Target, a right-handed parallel beta-helix repeat protein from Haladaptatus: MINASHVTVNGSGHTIKGRGVTDTTGVLVDNASGVSDVTIHSVRVVRWNRAIHVSNASSVTVRNVSAVRSTEGITVWNSSNVSIEHSRSARNLFGILVDNRSENVDYSTLHYYENQLNSTRGRGQVSS

Starting nanobody: QVQLVESGGGLVQAGGSLRLSCAASGSTSNIYVMGWYRQAPGKQREVVATSTSSGLTGYADSVKGRFTISRDNDKNTVDLQMNNLKPEDTADYYCRASRNGGGDGGTDYWGQGTQVTVSS

Backbone model:
Amino acid sequence: MINASHVTVNGSGHTIKGRGVTDTTGVLVDNASGVSDVTIHSVRVVRWNRAIHVSNASSVTVRNVSAVRSTEGITVWNSSNVSIEHSRSARNLFGILVDNRSENVDYSTLHYYENQLNSTRGRGQVSS
Amino acid sequence: QVQLVESGGGLVQAGGSLRLSCAASGSTSNIYVMGWYRQAPGKQREVVATSTSSGLTGYADSVKGRFTISRDNDKNTVDLQMNNLKPEDTADYYCRASRNGGGDGGTDYWGQGTQVTVSS
């Protein structure tokens, strides 16, 4: 979990592999009070419920990452100024999901491979 | 272990509406993903709409704005409201369920399907 501002996380080309368990997250950016200025790069995130989840954040860069074999490859929830650069989303149920509250999310260089749904905008809220 | 039963298919004129229902029975306590897929003659099965028990929903681009998926976690049902139907929506519609949160699922369960025919 990244819950502090002004953080850079370098995965150094390593893989973070989960067990595909419901309600688990590989890389999480979140703070209820807000998080700003975060960079995550050079990591593969495999077999999670949420591979890469950005929530309640601003000015986030995700670069050279792979989100694979997860329910949610990359999710952006209640966040602004998010850039997904030179990254891959593969074999996920949702390749990328961006909720309606999020603004200025650029994923034009995100590559998709064998997802059920590549890109979805809309509800990021948990319902009962 | 899990049985899925679809209902609500039929013949409808273009511009009309149908509501599909799917009920899961058996060992249903940890079903995470439920959704609708369809297969037209000569085509591969494709996702139409999907949902998670946590409340995420997603739609194929071809049905956005016209179809609505809804789910009742207590009853283990998933419905598909299909509005403004077009001839290209004609297909066999299948319910899918899965227990795994990892996207590629452990065990997938499929219904036998319900036919939707949209006449021009």

The site lay mostly on target loops, running from G20, T22 and the basic R47 and R69, past N49 and T71, to the hydrophobic L93, F94 and L117. The binder's CDR3 met the basic end, CDR1 the middle, and CDR2 and framework residues the hydrophobic end. Numbering is sequential along each chain. All structures and binding effects here were computed and would need experiments to confirm them.

Trial 1 made G101->A in CDR3, where the glycine backbone hydrogen-bonded to target G20 and T71. Predicted binding rose, and the mutation was kept. Alanine preserved those bonds and added packing against target T22 and N49, so its methyl probably filled a small gap without disturbing the loop.

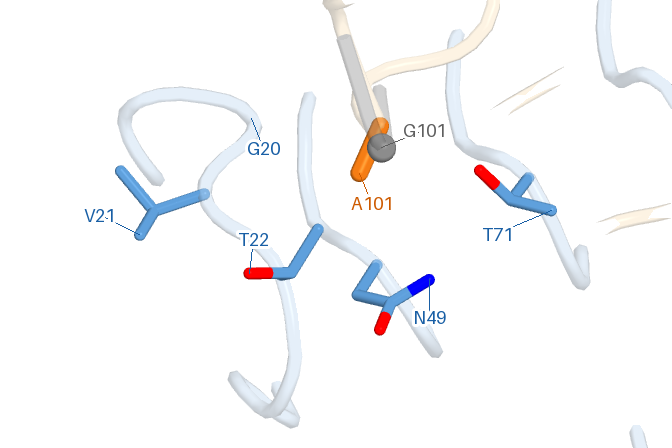
G101->A, with the old side chain gray, the new one orange, and target G20, T22, N49 and T71 blue. Only one of the repeated predictions is pictured each time, with dashes for its possible hydrogen bonds; the discussion ignores those that don't recur across predictions.

Trial 2 made N100->D + G103->Q in CDR3. N100 had only brushed target G20 and R47, and G103 the region around target S70. The pair appeared beneficial to modelled binding and was carried forward. D100 formed a salt bridge with target R47, while Q103 lay against target R69, S70 and L93 and hydrogen-bonded to T71. Together these apparently outweighed the loss of binder D104's salt bridge to target R69.

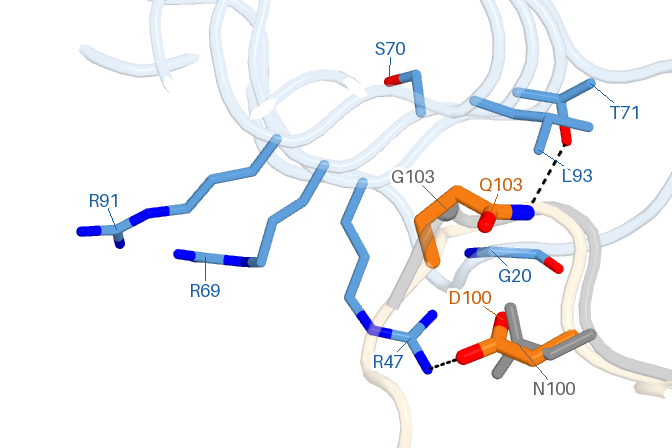
N100->D + G103->Q near target R47, R69, S70, T71 and L93.

Trial 3 made A101->L, enlarging the side chain that touched target T22 and N49. Against the best design so far, this was predicted to give a far poorer binder. Leucine packed against target G20 and S70 instead, and both its backbone bonds to target T71 and binder D100's salt bridge disappeared. The space that suited a methyl seemed too tight for leucine.

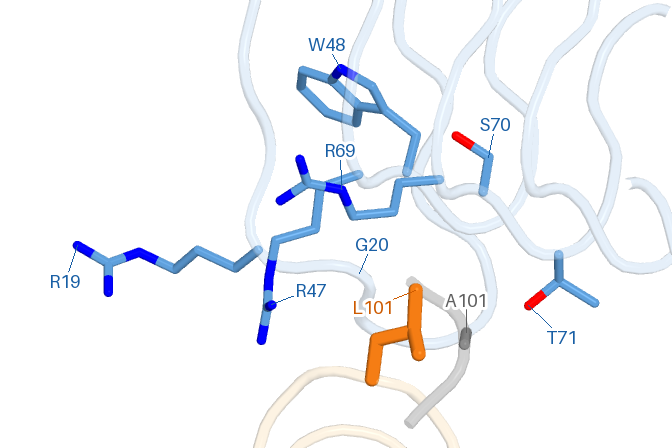
A101->L near target G20, R47, S70 and T71.

Trial 4 made T50->N + G55->D in CDR2. T50 had rested on target L93, and G55 had grazed target Q125. The computed effect on binding was unfavorable. N50 contacted target L93 and F94, while D55 only skimmed target R123 and Q125. A more polar group on a hydrophobic patch, or the loss of a flexible glycine, could have been responsible.

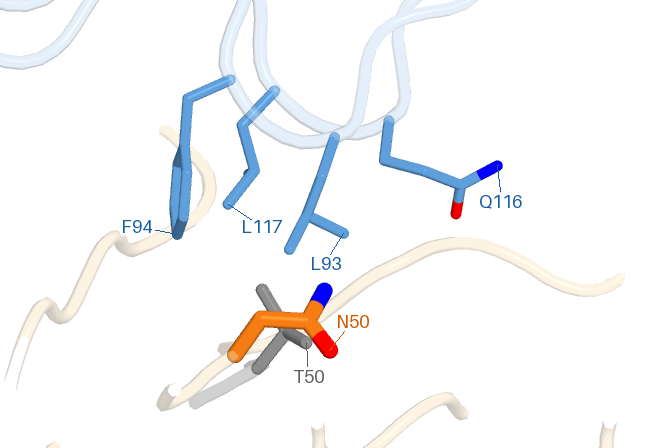
T50->N near target L93, F94, Q116 and L117.

Trial 5 made D100->T + A101->G, changing the binder residues that paired with target R47 and packed against target T22 and N49. The complex was expected to form less readily. The salt bridge and the methyl packing were both lost, although G101 held its backbone bonds. This suggested that the side-chain contacts mattered, without separating their contributions.

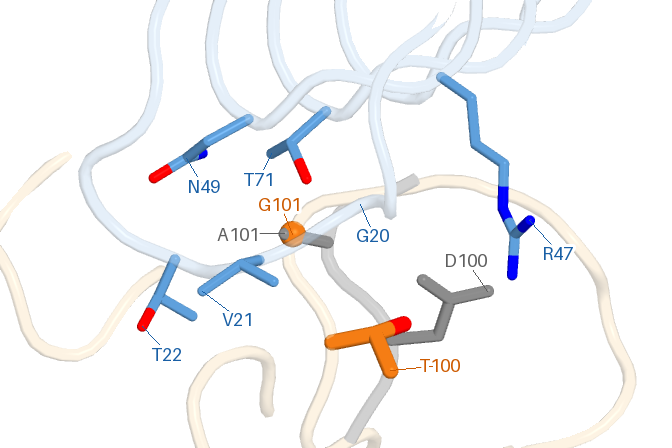
D100->T + A101->G near target G20, T22, R47, N49 and T71.

Trial 6 made Y32->F + L56->F. In CDR1, Y32 had touched target T22 and T71 and hydrogen-bonded to N49; in CDR2, L56 had leaned on target E72 and F94. With both in place, the binder fell far below the best design so far in predicted binding. F32 still packed but lost the hydrogen bond, and F56 traded target F94 for W77 and G124. Either change might have caused the drop.

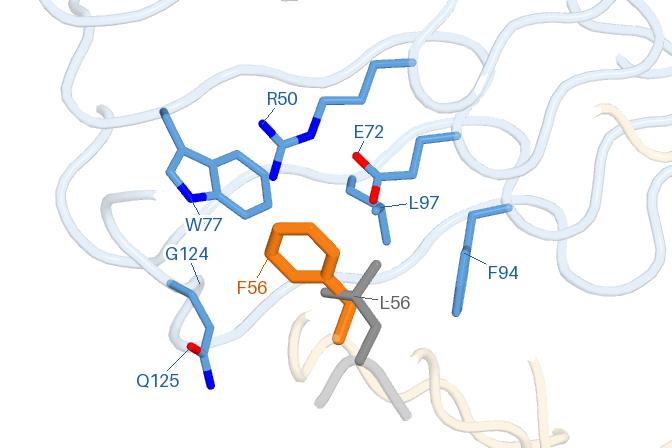
L56->F near target E72, W77, F94 and G124.

Trial 7 made Y32->H + S54->N, replacing the same tyrosine and a CDR2 serine in faint contact with target Q125. Modelled binding held about steady, and the pair was not adopted. H32 retained the packing and the bond to target N49, while N54 stayed peripheral. Read alongside trial 6, this suggested that binder position 32 suited a ring able to hydrogen-bond.

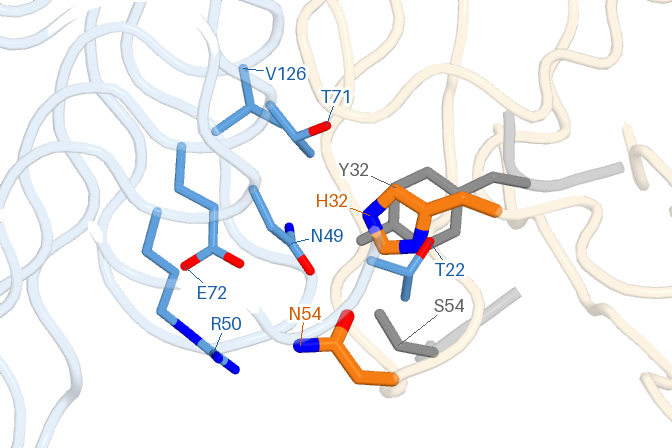
Y32->H + S54->N near target T22, N49, R50, T71 and E72.

Trial 8 made G58->Q in CDR2, where glycine had lightly touched target F94 and L117. The mutation appeared strongly detrimental to predicted binding. The variant could not be placed reliably on the target, so its contacts offered no explanation. There may simply have been no room for glutamine.

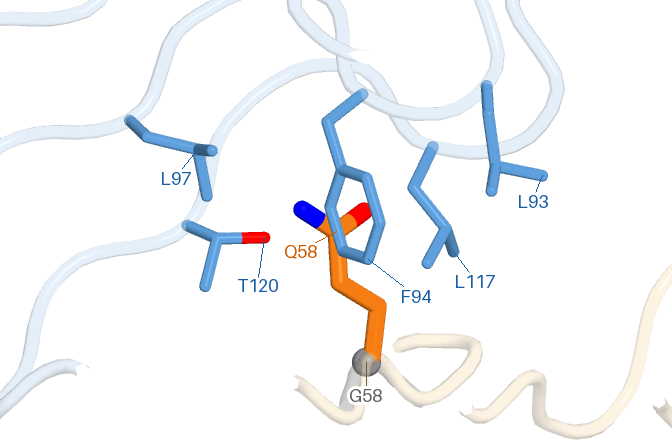
G58->Q, with the variant laid onto the earlier design's pose, near target L93, F94 and L117.

Trial 9 made S54->I + A101->S, at the binder's marginal contact with target Q125 and its methyl contact with target T22 and N49. The result was predicted to be a much poorer binder than the best design so far. I54 made little contact. S101 hydrogen-bonded to the backbone of target G20 and T22, but lost the T22 packing and the backbone-to-backbone bond with G20. A hydroxyl probably fitted this space less well than a methyl, though isoleucine could have contributed.

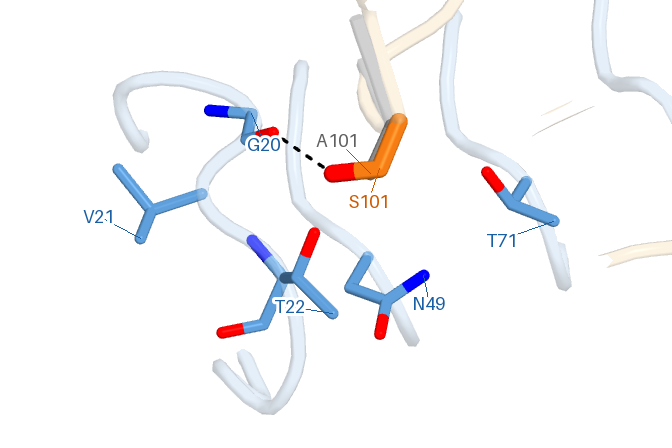
A101->S near target G20, T22, N49 and T71.

Trial 10 made D100->G + D104->V, replacing the CDR3 aspartates that paired with target R47. The computed effect was highly unfavorable. Both salt bridges vanished, and farther away binder Y32 lost its bond to target N49 while binder L56 left target E72 and F94. The acidic pair may have anchored CDR3 and thereby helped seat the other loops.

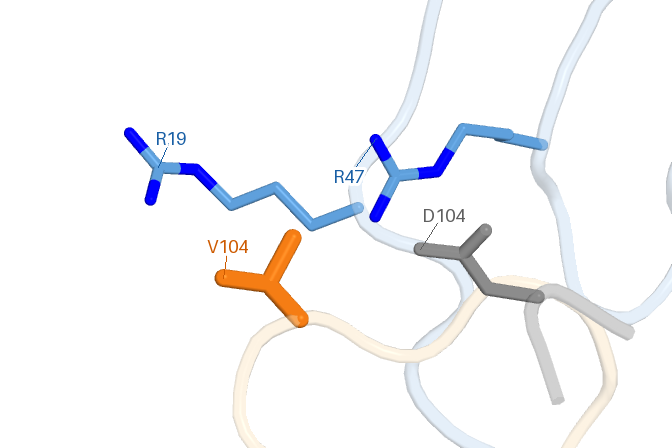
D104->V, with the old binder laid onto the new pose, near target R19 and R47.

Trial 11 made S54->R alone, at the binder's edge beside target Q125. The complex was expected to form about as readily, so serine stayed. Arginine gained a salt bridge to target D23, but such a pair at the rim may have earned little in competition with water.

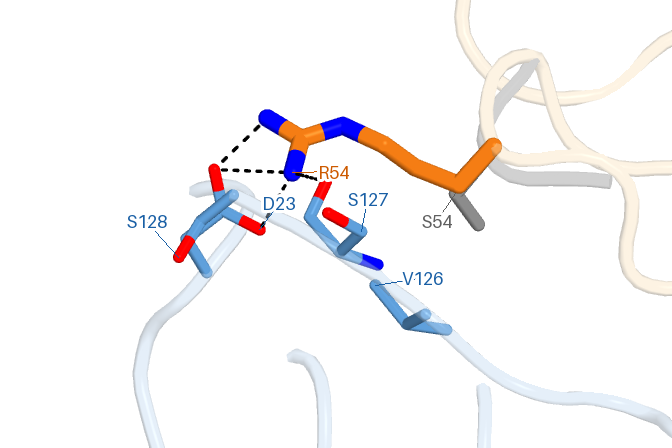
S54->R near target D23, V126, S127 and S128.

Trial 12 made T57->W + G105->R. In CDR2, T57 had scarcely reached target F94 and T120; in CDR3, G105 had no consistent target contact. With these in place, the binder was predicted to outperform the best design so far, and both were kept. W57 lay against target R123 and G124, binder T50 picked up target F94, and the backbone of binder G102 bonded to target R47. The broad indole was the likelier contributor, since R105 made no lasting contact, but an indirect effect of arginine remained possible.

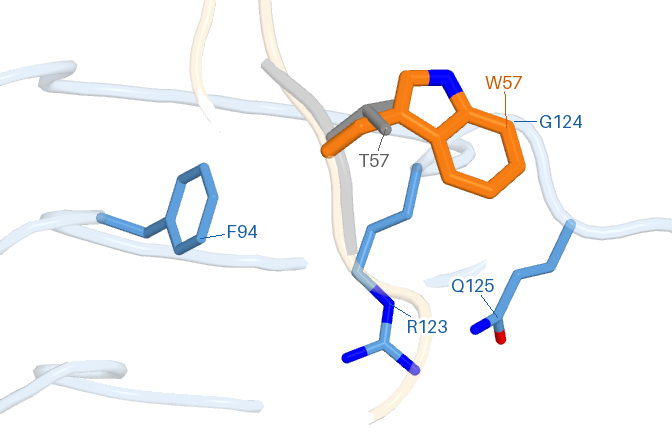
T57->W near target F94, R123, G124 and Q125.

Trial 13 made G102->P at the CDR3 residue whose backbone bonded to target R47. Predicted binding dropped sharply. Proline only grazed target S70 and T71, binder D100 lost its salt bridge, and binder A101 lost its packing on target T22 and its backbone pairing with T71. The rigid ring probably forced the loop into a less suitable shape.

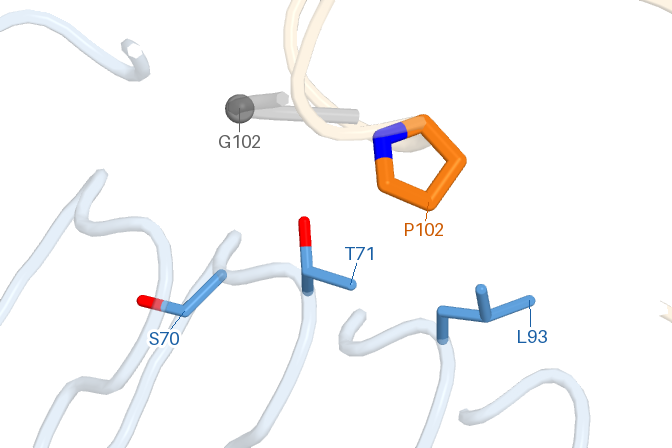
G102->P, with the old binder laid onto the new pose, near target S70, T71 and L93.

Trial 14 made R99->D + A101->G in CDR3. R99 had just touched target T22, while A101 had engaged target G20, T22, N49 and T71. The pair appeared detrimental to modelled binding. The binder shifted, with G101 now bonding to the backbone of target L93 and Q103 leaving target R69 and S70 for R91. Glycine at 101 had held its place in earlier designs, so D99 plausibly contributed to the shift.

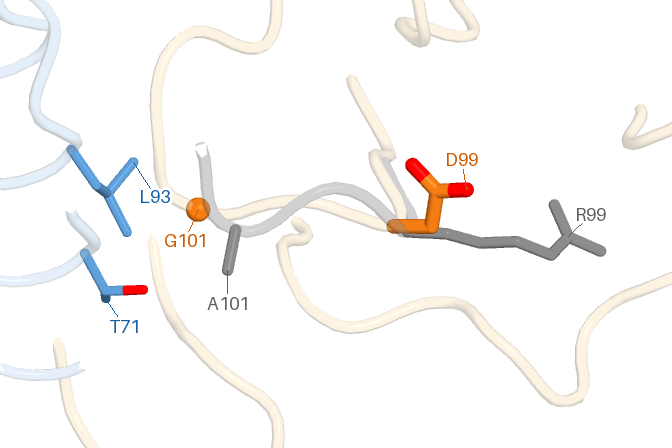
R99->D + A101->G, with the old binder laid onto the new pose, near target T71 and L93.

Trial 15 made W57->K + G102->Q, at the binder's contacts with target R123 and G124 and with target R47, respectively. The prediction was for a poorer binder than the best design so far. K57 lost the indole's packing. Q102 touched target G20 and hydrogen-bonded to R47, but binder D100's salt bridge was gone. Lost packing, competition for target R47, or both could have explained the result.

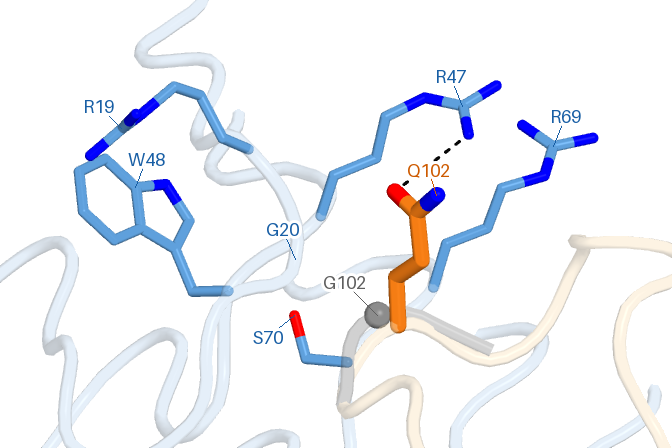
G102->Q near target R19, G20, R47 and W48.

The best design overall came from trial 12. It carried T57->W + N100->D + G101->A + G103->Q + G105->R, had a confidently modelled interface, and was predicted to bind far better than the start.

Final nanobody: QVQLVESGGGLVQAGGSLRLSCAASGSTSNIYVMGWYRQAPGKQREVVATSTSSGLWGYADSVKGRFTISRDNDKNTVDLQMNNLKPEDTADYYCRASRDAGQDRGTDYWGQGTQVTVSS

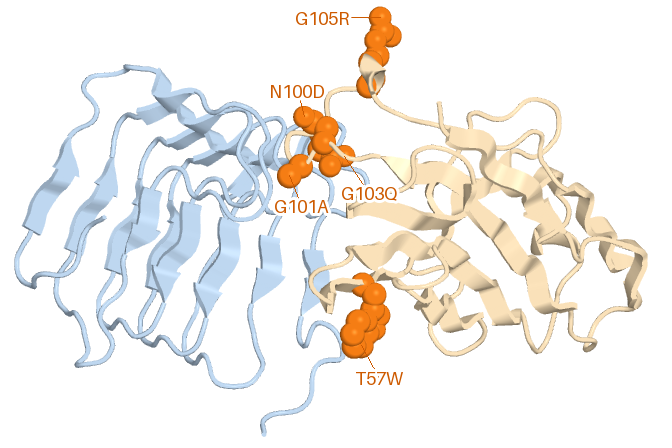
The whole final complex, with the target pale blue, the binder pale orange, and side chains that differ from the start as orange spheres.

The predictions favored a CDR3 fitted closely to the target's basic end: aspartate at 100 for target R47, alanine at 101 for the small space beside target T22 and N49, glycine at 102, and glutamine at 103 reaching toward target L93. Elsewhere on the binder, they favored a hydrogen-bonding ring at 32, threonine at 50 and leucine at 56 against target F94, and a large aromatic at 57 against target R123 and G124. Binder V33, Y37 and V47 also carried contacts but were never varied.

The clearest things to avoid were leucine at 101, proline at 102 and glutamine at 58, each of which alone greatly weakened predicted binding. Serine at 101 and removal of the CDR3 aspartates also looked costly, although these, like most of the preferences above, were seen only in paired mutations. An extra salt bridge from binder position 54 brought no predicted gain.